Designing a minibinder against an Ascaridoidea 3HCDH_N domain protein

A binder at this site had to cover aliphatic and methionine side chains spread over helices, strands and loops, while accommodating the polar and charged groups among them. The target was a 3HCDH_N domain-containing protein from Ascaridoidea, possibly a single domain of it. All structures and binding effects described here were predicted by computation, and none was measured.

Target sequence: MSILHRSLAAMASVATREISTSLSARGPVKNVTVIGSGLMGSGIAQVTAQAQMNVTLVDRTDAILQKARTEIDKSVRRVAKKKFGEDIQAQEAMVDEVMKHITMTTDIPKAVSEADLVIEAVVENLSMKQKVFEQIEAASPRFSVFIL

Starting minibinder, 71 residues: SDELQRMLRKARAGYREAVEEEGDDKPADEMEFFLEKFKNEPVVAVLAYTIAMEVFMERLARGEVTEEEAQ

At the start, the binder's third helix laid V46, Y49, T50, M53 and M57 along the target helix containing L39 to T48. Its second helix added M31 and L35 against target V47, and its first reached target I19 and F143. Each round made replacements in the current lead, the best design so far.

Round 1, V43T/E54K, was superior by the score and became the current lead. In the third helix, V43 had touched target L23, V29 and M53, whereas the similarly sized but more polar threonine kept only V29. K54 preserved the glutamate's contact with target I147 and its hydrogen bond to the L148 backbone, and added packing against L148, plausibly through its longer aliphatic stem. The binder also shifted, losing some first-helix contacts, and neither replacement could be credited alone.

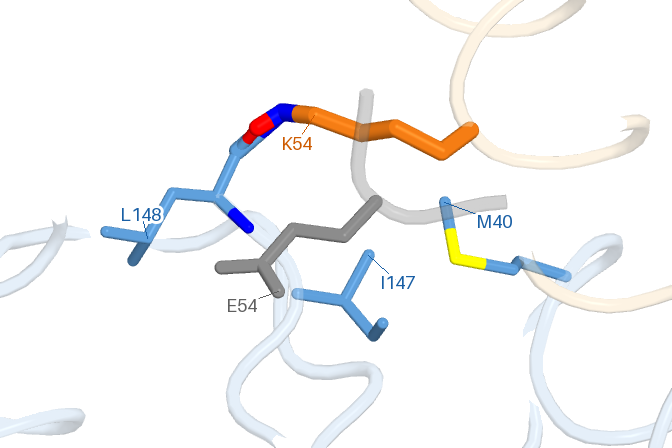
E54K beside target M40, I147 and L148, with the old side chain gray, the new one orange and target residues blue. Dashes in these pictures mark polar contacts in a single prediction; the description keeps to bonds found in a majority of the models.

Round 2 introduced E30R in the second helix, which proved superior and was kept. Neither the current lead's glutamate nor the arginine made a lasting target contact. Elsewhere, binder L4 gained target E18, and binder R12 and Y15 gained target M11, so the charge reversal may have acted indirectly.

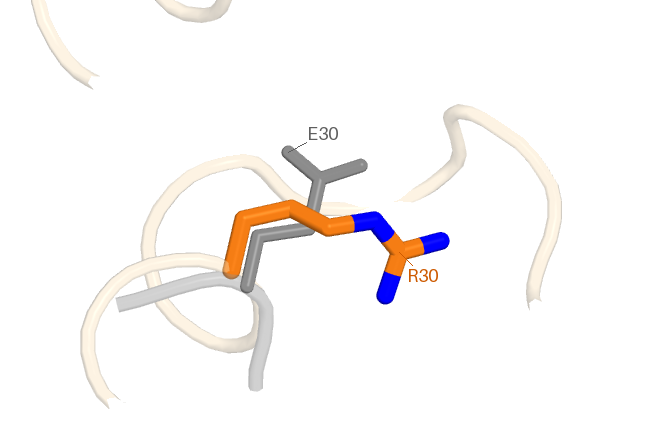
E30R, with no target residue near enough to draw.

R16Y/T43G, in round 3, was inferior by the score and was discarded. In the first helix, R16 had rested on target L8, and tyrosine extended this to target L4, S7 and M11. T43 had grazed target V29, M53 and L117, while glycine brushed only M53. Glycine may have destabilized the third helix, but its effect was not separated from the tyrosine's.

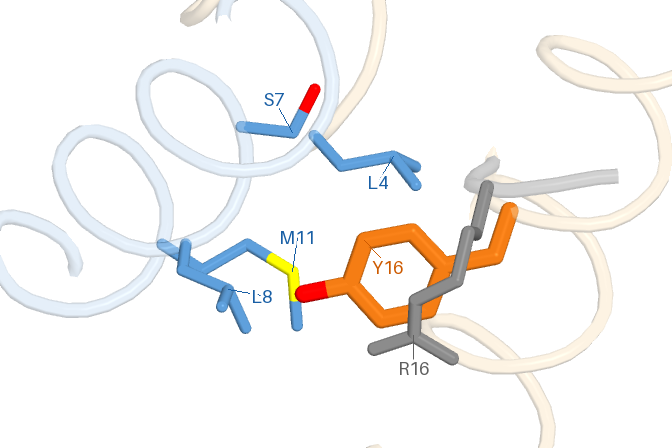
R16Y with target L4, S7, L8 and M11.

Round 4 tried L47A/V55A, and the result was inferior to the current lead. Binder L47 had lightly touched target V145, and V55 had sat against target A12, but neither alanine held a contact. Some first-helix packing also disappeared, suggesting that this hydrophobic bulk in the third helix helped support the wider interface.

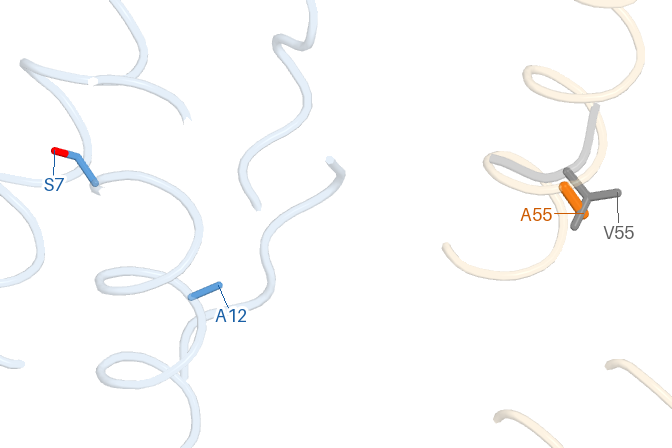
V55A with target S7 and A12.

In round 5, E68G left the score about level and, like every tie, was not carried forward. This loop position had no persistent partner in either form. Binder A70 and Q71 picked up target L39 and R78 respectively, while binder E32 lost a salt bridge to target K83.

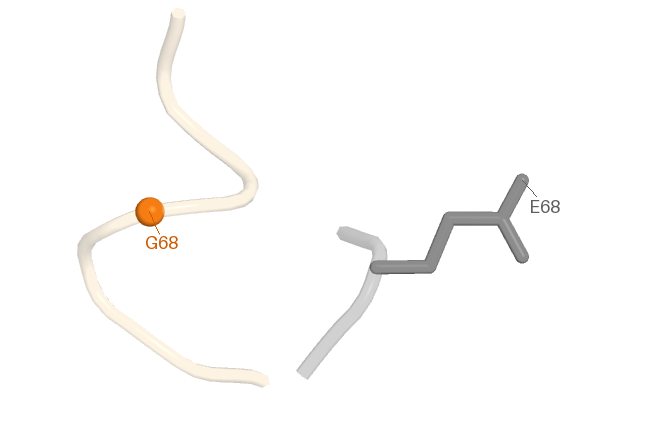
E68G, with the old binder overlaid on the new pose and no target residue close enough to show.

Round 6, E21K, made no appreciable difference. Neither charge at this first-helix position engaged the target, and the accompanying loss of binder R16's contact with target L8 had no evident cost.

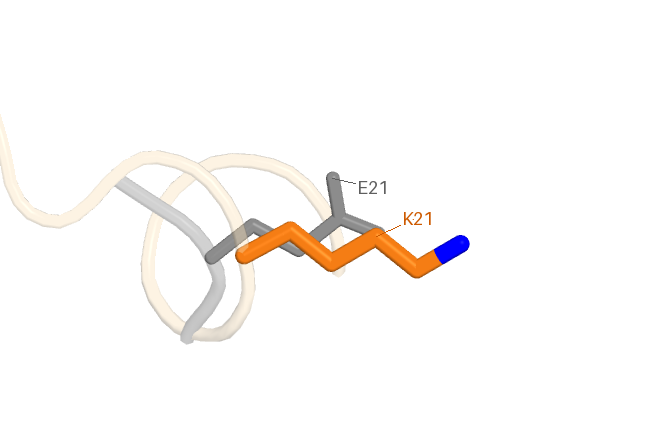
E21K, with no target residue within drawing distance.

With D24I, round 7 gave a design superior by the score, which became the current lead. Neither side chain at this loop position held on to the target. Binder E32 exchanged its links to target Q50 and K83 for a salt bridge to K82, binder R16 left target L8, and binder E3 approached the like charge of target E18. These mixed changes did not explain the gain.

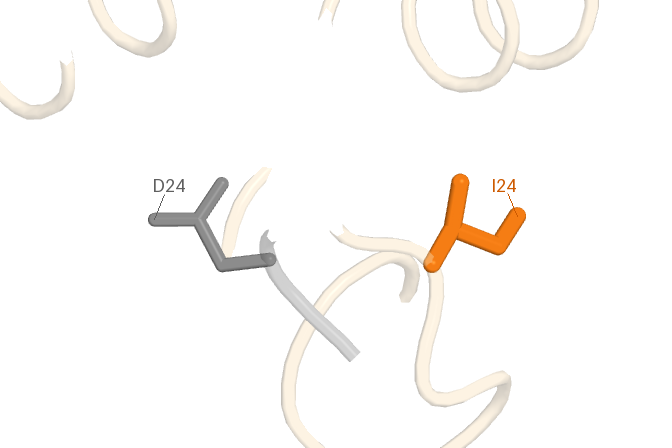
D24I, with the old binder overlaid on the new pose and no target residue near enough to draw.

Round 8 paired L8Q/E32R and roughly tied the current lead. Binder L8 by then had no stable contact, and glutamine only skimmed target V145. R32 turned the salt bridge with target K82 into a meeting of positive charges, which would normally be unfavorable, yet the pair showed no net penalty.

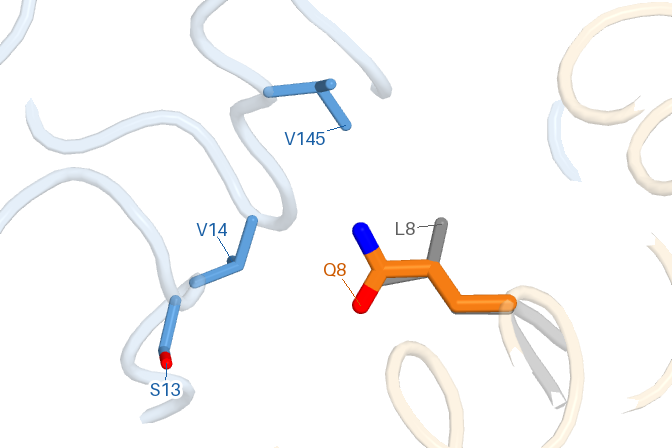
L8Q with target S13, V14 and V145.

S1P/Q5N scored about the same in round 9. Where the original residues had made no consistent contact, P1 brushed target E18 and N5 brushed target T16, while binder T50 lost target I147. Such glancing contacts probably buried too little surface to matter.

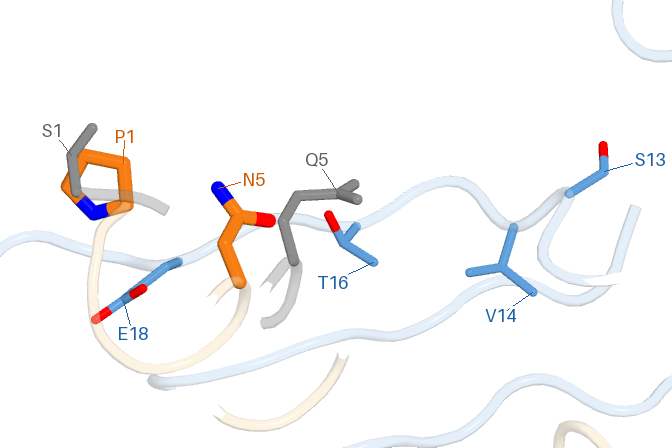
Q5N and S1P with target S13, V14, T16 and E18.

Round 10 tested L60V, and the score was essentially unchanged. The shorter side chain gave up a marginal contact with target L39, consistent with this part of the third helix lying at the interface's edge.

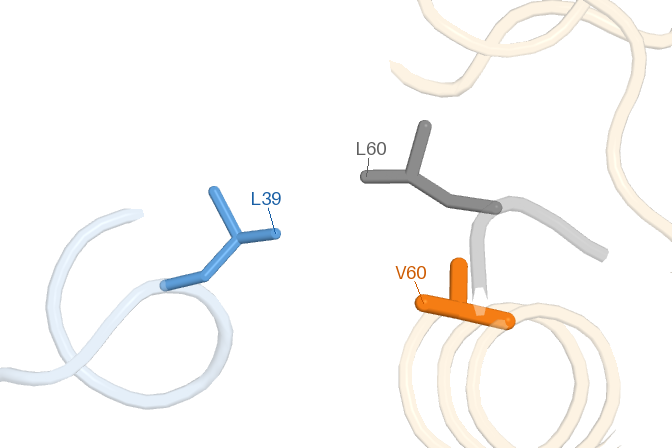
L60V with target L39.

Round 11, D29Y/T43S, came out inferior. Serine kept threonine's contact with target V29, but Y29 traded a salt bridge with target K82 for a faint touch, and binder E32 lost its bridge to that lysine too. Leaving K82 without either acidic partner was a plausible cause, although the missing threonine methyl could also have contributed.

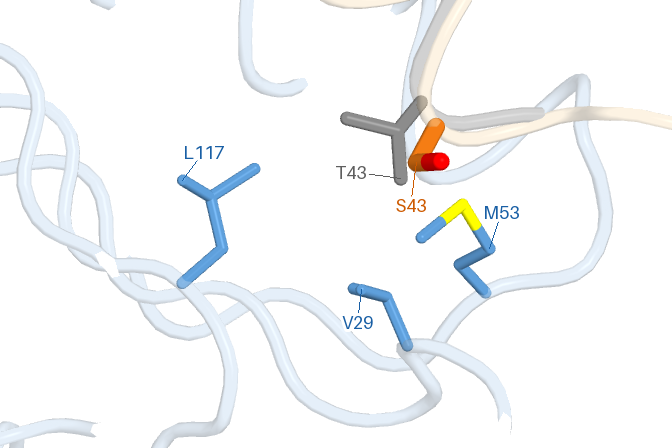
T43S with target V29, M53 and L117.

In round 12, E3F/M57S was on a par with the current lead. F3 stayed against target F143, shedding both the glutamate's salt bridge to target R142 and its likely repulsion from E18. S57 scarcely reached target L39 and M40, which methionine had covered, while binder F56 settled onto L39. Gains and losses may have cancelled.

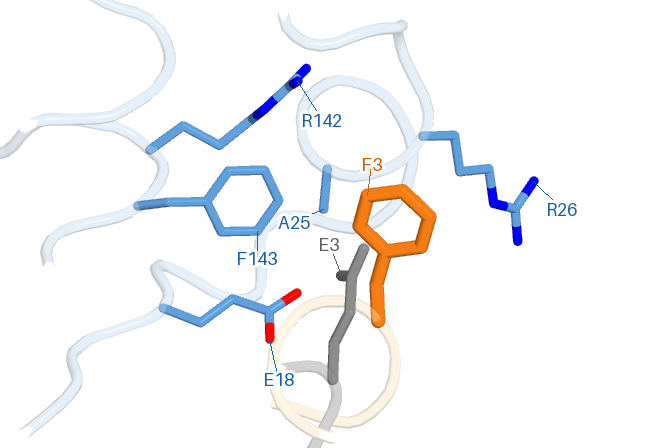
E3F with target E18, A25, R26, R142 and F143.

F56Y, in round 13, was neutral by the score. Both rings merely grazed target L39, and the added hydroxyl found no target partner.

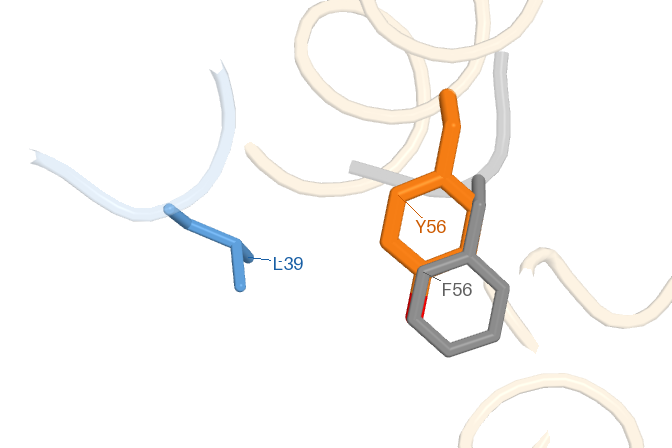
F56Y with target L39.

Round 14 brought L4N and a comparable score. Leucine had lain against target T16 and F143, whereas asparagine kept F143 and hydrogen-bonded to target E18. The binder moved, separating its E3 from target E18 and F143 and its D29 from target K82. The first helix seemed able to trade one set of contacts for another.

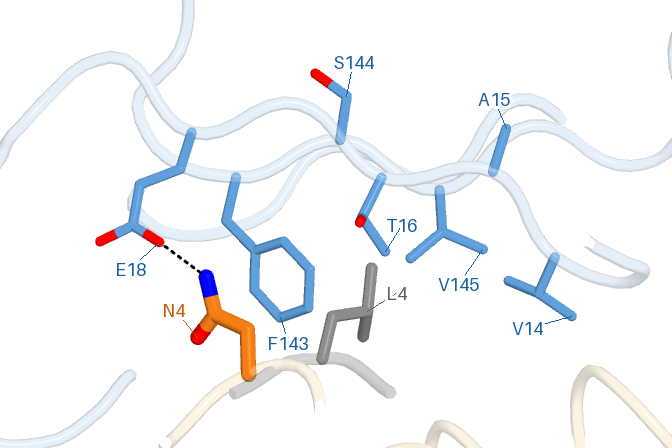
L4N with target V14, A15, T16, E18, F143, S144 and V145.

Round 15 made E32R alone, which was neither superior nor inferior. The salt bridge to target K82 again gave way to neighboring like charges, while binder L4 gained target V145 and binder E3 moved away from target E18. This bridge appeared dispensable, perhaps because binder D29 still paired with the lysine.

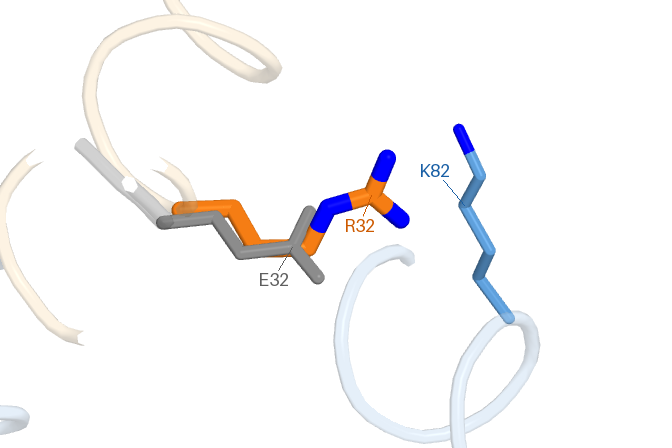
E32R with target K82.

T43L/Y49N was inferior by the score in round 16. Leucine retained target V29 and added L117, but N49 kept only V47 of the target G43, I44 and V47 patch that tyrosine had covered. Contacts also rearranged elsewhere, with binder M7 losing target F143 and binder E32 switching from target K82 to Q50. Glycine leaves a hollow on a helix that suits an aromatic ring, so losing the ring was a likely cause, though it was not tested alone.

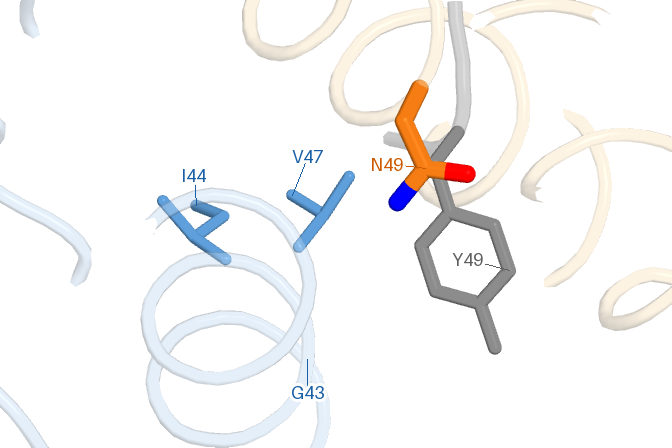
Y49N with target G43, I44 and V47.

Round 17, V46T, about matched the current lead. Valine's packing against target T48 became a hydrogen bond to it, which may have just repaid the cost of taking a hydroxyl out of water.

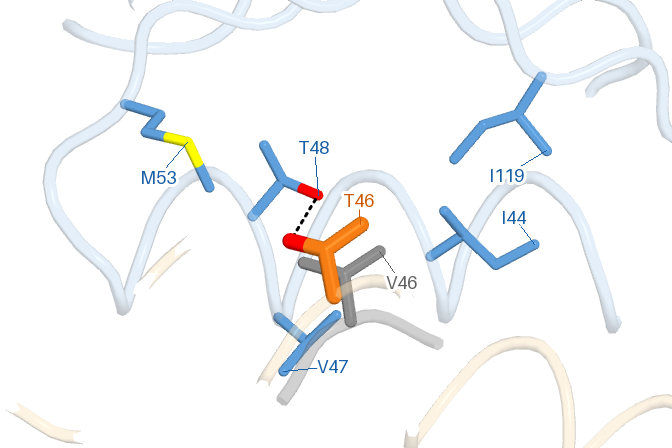
V46T with target I44, V47, T48, M53 and I119.

The best design overall was that of round 7, carrying D24I/E30R/V43T/E54K. It was far superior to the start by the score, and its interface was predicted with confidence.

Final sequence: SDELQRMLRKARAGYREAVEEEGIDKPADRMEFFLEKFKNEPTVAVLAYTIAMKVFMERLARGEVTEEEAQ

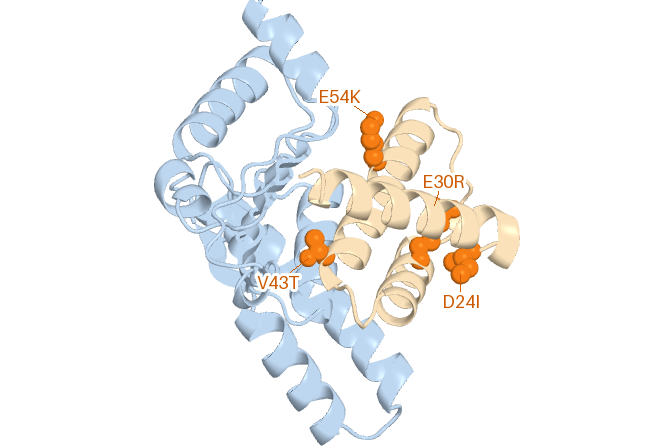
The final complex, with the target pale blue, the binder pale orange and side chains differing from the start as orange spheres.

Taken together, the predictions favored a largely hydrophobic face against the target helix. Binder M31 and L35 covered the area around target V47, an aromatic Y49 lay over target G43, I44 and V47, and binder M53 and M57 covered target L39 and M40. Binder T50 spanned target I44 and I147, and the long K54 reached the target L148 backbone. Position 46 accepted valine or threonine. Threonine at 43, against target V29, featured in the best designs, although every change there came with a second replacement.

At the margins, the predictions were consistent with keeping at least one acid, D29 or E32, near target K82, and they tolerated varied chemistry near the binder's N-terminus. They also favored I24 and R30, for reasons direct contacts did not reveal. They disfavored trimming L47 and V55 together to alanine, as well as the paired replacements that put glycine at 43, removed the ring at 49 or cost target K82 both acidic partners. Extra contacts alone did not ensure better predicted binding.